User: The target is the epsilon subunit of DNA-directed RNA polymerase from Leuconostoc mesenteroides subsp. mesenteroides. Where does this 91-residue minibinder sit on it?

Target: MIYKIYYQEHPERNPKRETTISMYIEAESLPQAREIIEENTEYNVEFIEELSDKAVTYEKANPNFEVTTF

Starting binder: GPPERYVSQNFDVDGRRLSFLAVWREYPGEPKVKVVISYGGQDLALSFPADVSYEVVREALRELGEHFSPEVRERLEEYLADLEEEFRELQ

The predicted pose of the binder on its target:
């Protein structure tokens, strides 16, 4: 399953100092997706969601779409 | 991914990360606006159509905030000010 991770690379308390960005990973479950991110990064994870099949198809149409691997 | 708009704010409350995130995205057949409160590893998410008003989102978030501590609610009010500015810019 493809999970979308919303995160900041450098966690800050100051509002709007950091732009939220996203990445895509493949995992078997939401807990596994969280484990992968927590074990491989120090990012501040704001939200993790599973993409629907339609959302995955939509994202794959973008030339910059990629699945991150660690 | 496609261009997306985000409004986020992060705090530490009682030794736990508190995050607010609003995202506008264009997934076919899905609500375009998603708003998330994340606290201590637990997420609460609301979804809205593209034409939702700030006032509707604000009241929904305040209702969720009633399940949290006074300090979390205070931080929510700080976030709501930023969120209001972003809604004004979308006009």
């Amino acid at each position: 399953m493809i999970y979308k991770i919303y995160y900041q690379e450098h966690p800050e308390r100051n509002p709007k100092r950091e732009t939220t960005i996203s990445m895509y990973i493949e995992a078997e479950s939401l807990p596994q997706a969280r484990e992968i991110i927590e074990e491989n990064t120090e990012y501040n994870v704001e939200f993790i969601e599973e993409l629907s099949d339609k959302a995955v198809t939509y994202e794959k149409a973008n030339p910059n779409f990629e699945v991150t691997t660690f | 991914g496609p261009p997306e708009r985000y409004v986020s704010q992060n705090f530490d409350v009682d030794g736990r990360r508190l995050s607010f995130l609003a995202v506008w995205r264009e997934y076919p057949g899905e609500p375009k606006v998603k708003v998330v409160i994340s606290y201590g590893g637990q997420d609460l998410a609301l979804s809205f159509p593209a034409d939702v008003s700030y006032e509707v989102v604000r009241e929904a978030l305040r209702e969720l905030g009633e399940h949290f501590s006074p300090e979390v609610r205070e931080r929510l009010e700080e976030y709501l000010a930023d969120l209001e500015e972003e809604f004004r810019e979308l006009q």

Expert: The binder's sheet lies against target strands carrying Tyr6, Glu46, Phe47 and Glu49, while its loops reach a target helix bearing Tyr58 and Glu59. All structures and outcomes here are computed, and none has been checked by experiment.

User: What do Pro2Ser and Gly29Asp do to the binder?

Expert: Computed binding stays about level. Ser2 trades proline's contact with target Tyr58 for hydrogen bonds to Glu59 and Asn62, and Asp29, in another loop, forms a salt bridge with target Lys54. Exposed polar pairs may gain little over contact with water. The starting design remains the current lead.

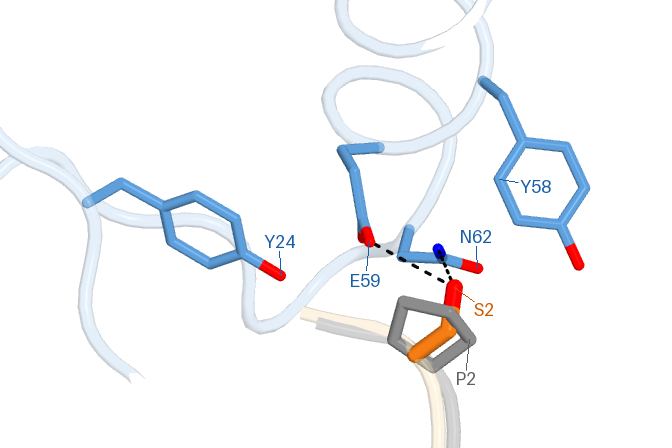
Pro2Ser, with the old side chain gray, the new one orange, and target residues including Tyr58, Glu59 and Asn62 blue. Only one of the repeated predictions is pictured each time, with dashes for its possible hydrogen bonds; some don't hold up in repeat predictions, and the text doesn't count them.

User: What about Pro2Leu with Asp82Val?

Expert: This variant ranks worse. Leu2 rests on target Asn62 instead of Tyr58, and helix position 82 shifts from target Lys16 to Arg17. Removing an acid near these basic residues could be costly, but either change may be responsible.

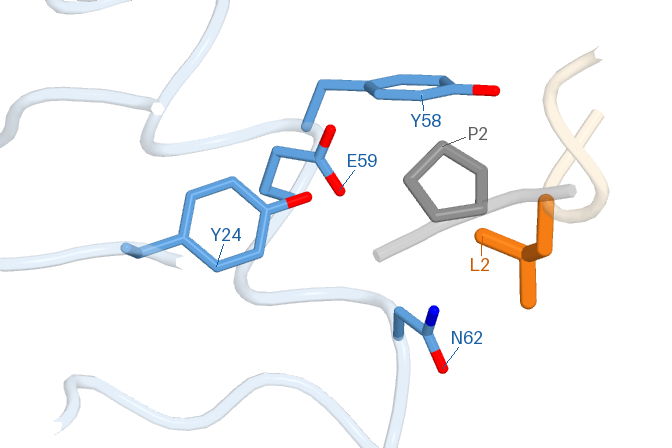
Pro2Leu beside target Tyr58 and Asn62.

User: And Ser19Asn with Leu21Thr, in the second strand?

Expert: The pair is expected to reduce affinity. Asn19 meets target Glu46 as serine does, but Thr21 touches target Phe47 instead of Tyr6. The smaller, more polar threonine probably fails to replace leucine's cover on that ring, though its effect is not isolated.

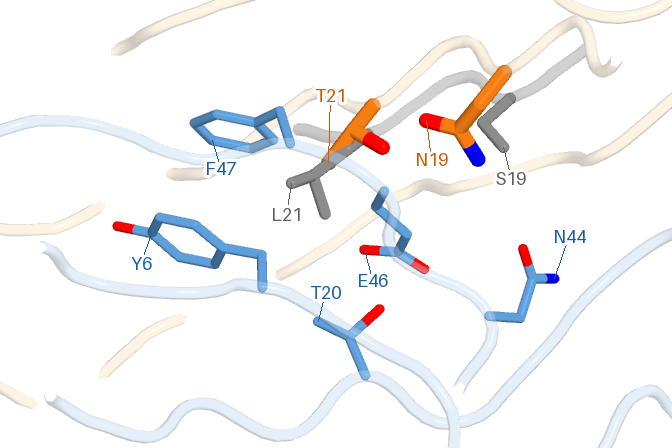
Ser19Asn and Leu21Thr with target Tyr6, Glu46 and Phe47.

User: How does Asn10His fare?

Expert: It ranks about the same and is not kept. This first-strand histidine retains hydrogen bonds to target Gln8 and Asn44 and loses the one to Glu46. It also reaches target Pro11, Pro15 and the Glu12 backbone, so gains and losses may cancel.

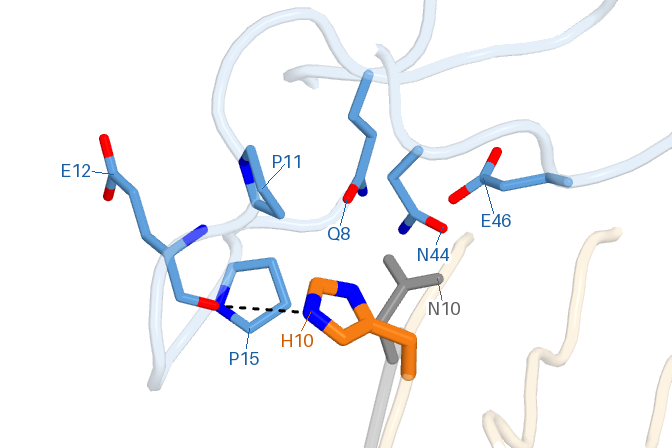
Asn10His among target Gln8, Pro11, Pro15 and Asn44.

User: What happens with Tyr27Phe and Glu30Gln?

Expert: Computed binding goes down sharply. In the current lead, loop residue Tyr27 hydrogen-bonds to target Lys4 and Glu59, and binder Glu30 to target Ser52. Phenylalanine lacks tyrosine's hydroxyl, a plausible cause, but the variant cannot be placed reliably on the target, so there are no new contacts to interpret.

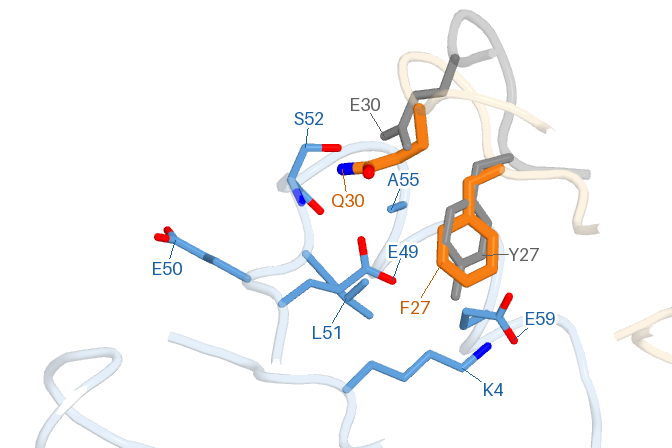
Tyr27Phe and Glu30Gln with target Lys4, Ser52 and Glu59.

User: And Asn10Glu plus Lys34Arg?

Expert: That is expected to be a weaker binder. Glu10 still bonds to target Asn44 but brings a negative charge close to Glu46. In the third strand, Arg34 keeps the salt bridge to target Glu49 yet loses lysine's contact with Phe47. Repulsion and lost packing could both contribute.

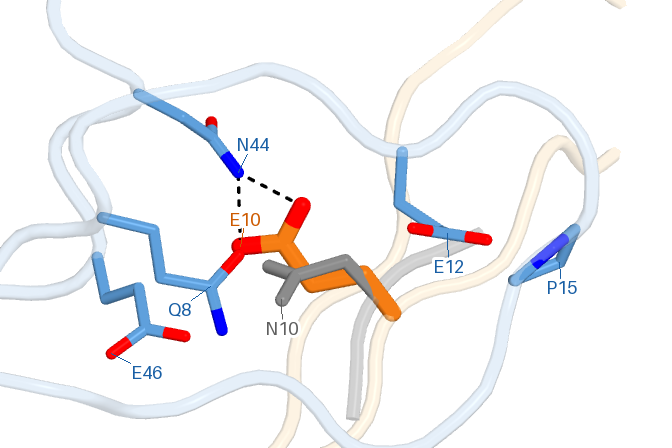
Asn10Glu near target Asn44 and Glu46.

User: What does Ser19Ile do alone?

Expert: It is predicted to bind more tightly and becomes the current lead. Like serine, Ile19 lies against target Glu46, but its branched side chain suits a strand and may cover more of glutamate's nonpolar stem. Binder Arg17 gains a hydrogen bond to the target Val45 backbone, while binder Ser8 and Asn10 lose theirs to target Gln8.

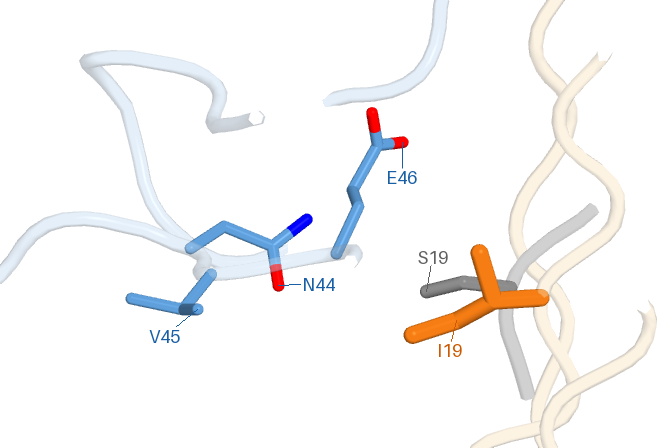
Ser19Ile beside target Asn44, Val45 and Glu46.

User: Suppose Pro2Ser is paired with Val23Ile?

Expert: Computed binding goes up, and both changes carry forward. Ser2 only grazes target Tyr58, where proline rests against it. Second-strand Ile23 stays on target Tyr6, perhaps filling the space better with its extra carbon, and the backbone of binder Glu26 gains a bond to target Tyr58. Neither change is isolated here.

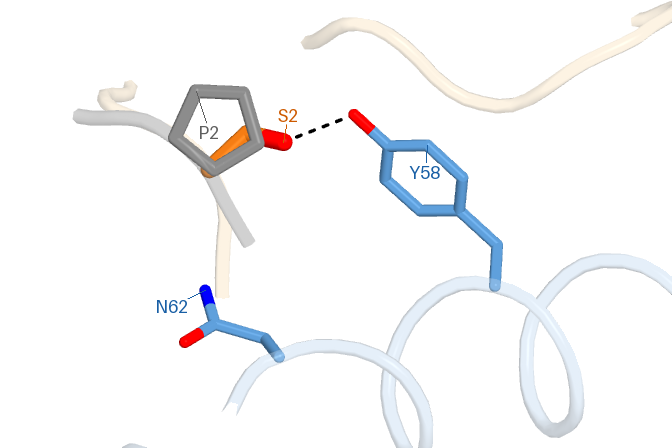
Pro2Ser with target Tyr58 and Asn62.

User: How about Tyr6Arg and Pro28Leu?

Expert: The variant ranks far worse. In the first strand, Arg6 still touches target Tyr6 and Thr20 and bonds to the latter's backbone, but gives up contact with Ile21 and Ser22. Leu28 moves from target Tyr58 to Lys54 and Ala55. Losing proline may loosen that loop, and arginine may suit a partly nonpolar patch poorly.

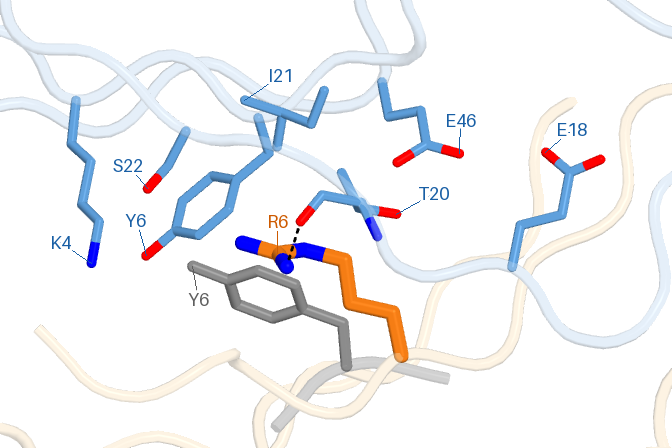
Binder Tyr6Arg with target Tyr6, Thr20, Ile21 and Ser22.

User: And Tyr27Ile by itself?

Expert: It is predicted to bind more weakly. Tyrosine nestles against target Leu51, Ala55, Tyr58 and Glu59 while hydrogen-bonding to Lys4 and Glu59. Isoleucine retains only the Ala55 contact, suggesting that this spot needs the ring's reach and polar tip.

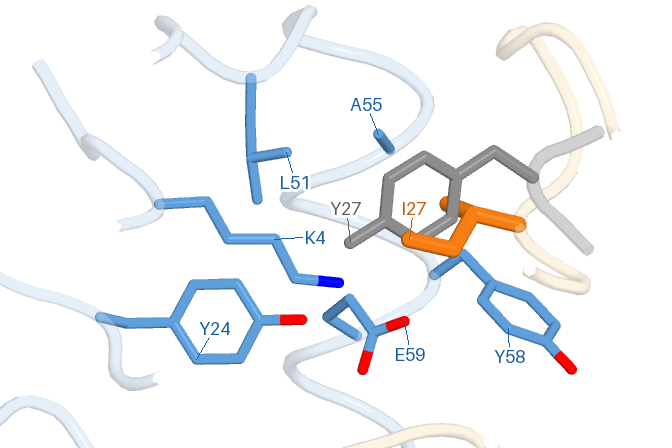
Tyr27Ile among target Lys4, Leu51, Ala55, Tyr58 and Glu59.

User: What comes of Gly1His with Ile19Lys?

Expert: Predicted affinity is essentially unchanged, so the current lead stays. His1 replaces glycine's backbone bond to target Asn62 with contacts along Tyr58, Ala61 and Asn62. Lys19 still lies on target Glu46 and bonds to Asn44 and the Val45 backbone; its long carbon chain may stand in for isoleucine.

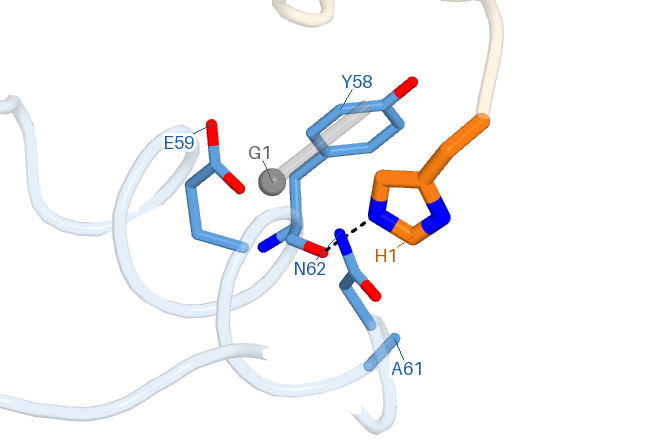
Gly1His near target Tyr58, Ala61 and Asn62, with the old binder overlaid on the new pose.

User: What about Tyr6Leu and Gly40Arg?

Expert: This ranks slightly better and becomes the current lead. Leu6 keeps contact with target Tyr6 and Thr20 but not Ile21 or Ser22, and binder Glu4 now engages target Tyr6. Loop position 40 has no lasting target contact before or after. Binder position 6 apparently needs no ring, though the small gain has no clear source.

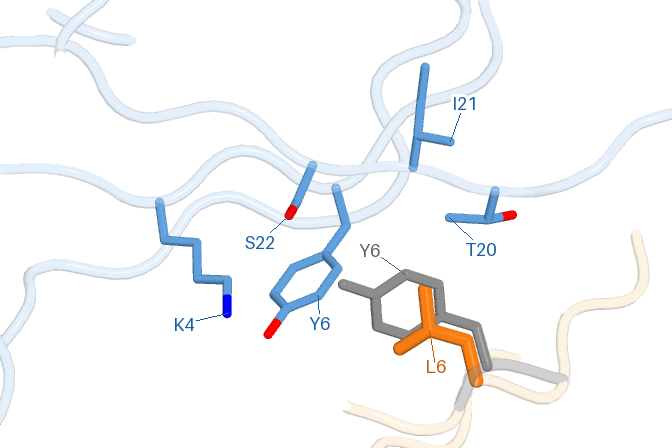
Binder Tyr6Leu with target Tyr6, Thr20 and Ser22.

User: And Gly1Ser with Glu4Gln?

Expert: Together they are expected to enhance affinity, and both are kept. Ser1 preserves a backbone bond to target Asn64 and adds contact with Tyr24. Gln4 exchanges a salt bridge to target Lys4 and contacts with Tyr6 for hydrogen bonds to Lys4 and Ser22. Binder Leu6 also reaches target Ile21, and binder Glu78 pairs with target Lys16, so the benefit may be spread out.

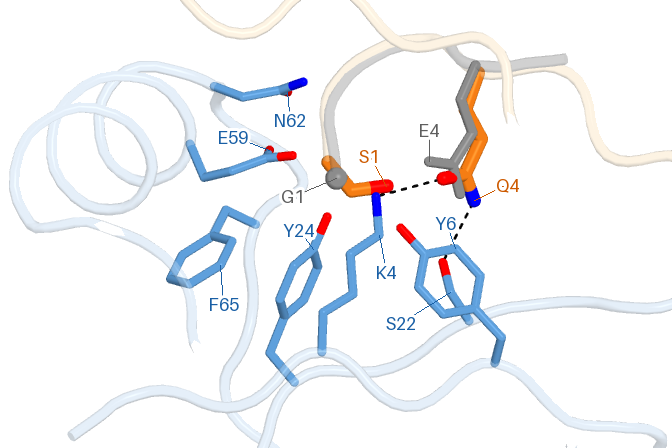
Gly1Ser and Glu4Gln with target Lys4, Ser22 and Tyr24.

User: How do Tyr27Met and Val36Arg fare?

Expert: Computed binding goes down steeply. Met27 touches target Ala55 and Tyr58 but lacks tyrosine's bonds to Lys4 and Glu59. Third-strand Arg36 stays on target Phe47 and bonds to the Glu46 backbone, putting a charge where valine offers a compact nonpolar surface. Either could contribute.

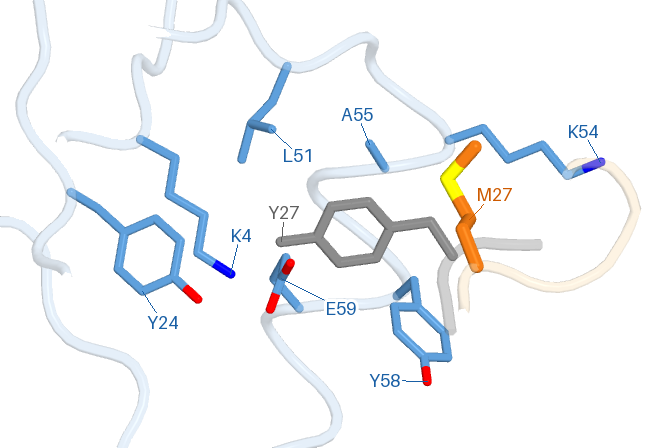
Tyr27Met among target Lys4, Ala55, Tyr58 and Glu59.

User: What about Ser2Asn with Ile23Leu?

Expert: The variant is expected to be a weaker binder. In the current lead, Ser2 now touches target Tyr58 and hydrogen-bonds to Glu59; Asn2 bonds to target Asn64 instead. Leu23 meets target Tyr6 and Phe47 just as isoleucine does. The contacts point toward a shifted N-terminus, although leucine's shape could also matter.

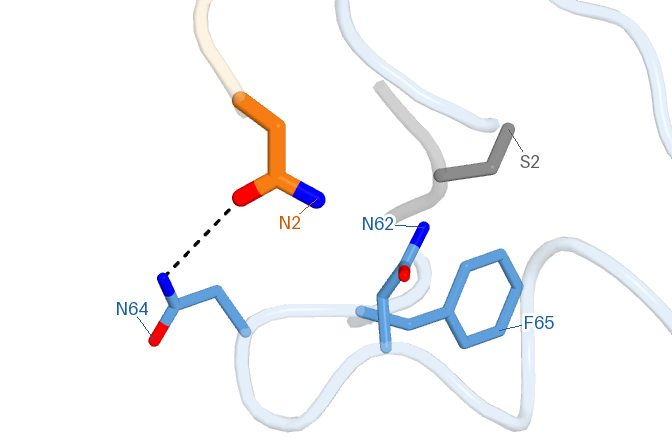
Ser2Asn near target Asn62, Asn64 and Phe65, with the old binder overlaid on the new pose.

User: And Ser1His plus Lys34Met?

Expert: They are expected to reduce affinity. His1 bonds to target Asn64 but loses serine's backbone pairing and Tyr24 contact, while binder Ser2 lets go of target Tyr58 and Glu59. Met34 still covers target Phe47 but cannot form lysine's salt bridge with Glu49. Both sets of losses plausibly count.

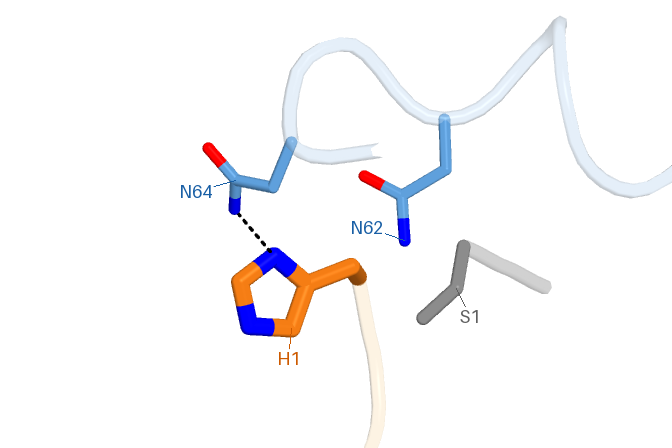
Ser1His near target Asn62 and Asn64, with the old binder overlaid on the new pose.

User: Which design is best overall?

Expert: The one carrying Gly1Ser, Pro2Ser, Glu4Gln, Tyr6Leu, Ser19Ile, Val23Ile and Gly40Arg. It ranks far better than the start, and its interface is predicted with confidence.

Final binder: SSPQRLVSQNFDVDGRRLIFLAIWREYPGEPKVKVVISYRGQDLALSFPADVSYEVVREALRELGEHFSPEVRERLEEYLADLEEEFRELQ

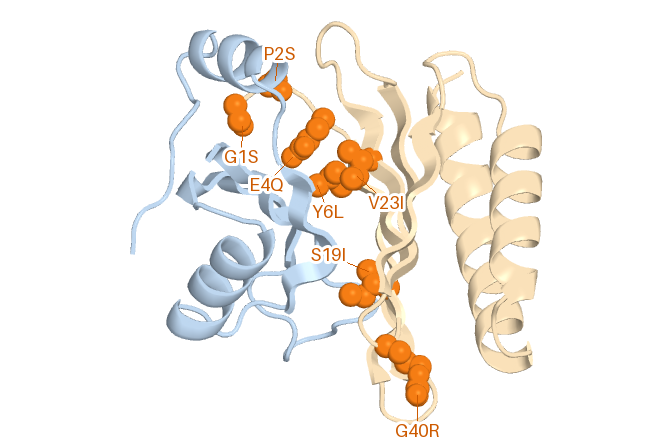
The whole final complex, with the target pale blue, the binder pale orange and side chains that differ from the start as orange spheres.

User: So what does this target want from a binder?

Expert: The predictions favor a nonpolar sheet face, with binder Leu6, Ile19, Leu21, Ile23 and Val36 covering target Tyr6, Phe47 and Glu46. They favor Tyr27 against the target helix, combining ring packing with hydrogen bonds to target Lys4 and Glu59, and Pro28 beside it. Binder Lys34 likewise serves twice, touching target Phe47 and pairing with Glu49. At the N-terminus, neutral polar Ser1, Ser2 and Gln4 are preferred.

They argue against replacing Tyr27 and, less certainly because those changes come in pairs, against an acid near target Glu46, a small polar residue at binder position 21, or arginine at 6 or 36. Extra polar contacts around the rim do not reliably raise computed binding.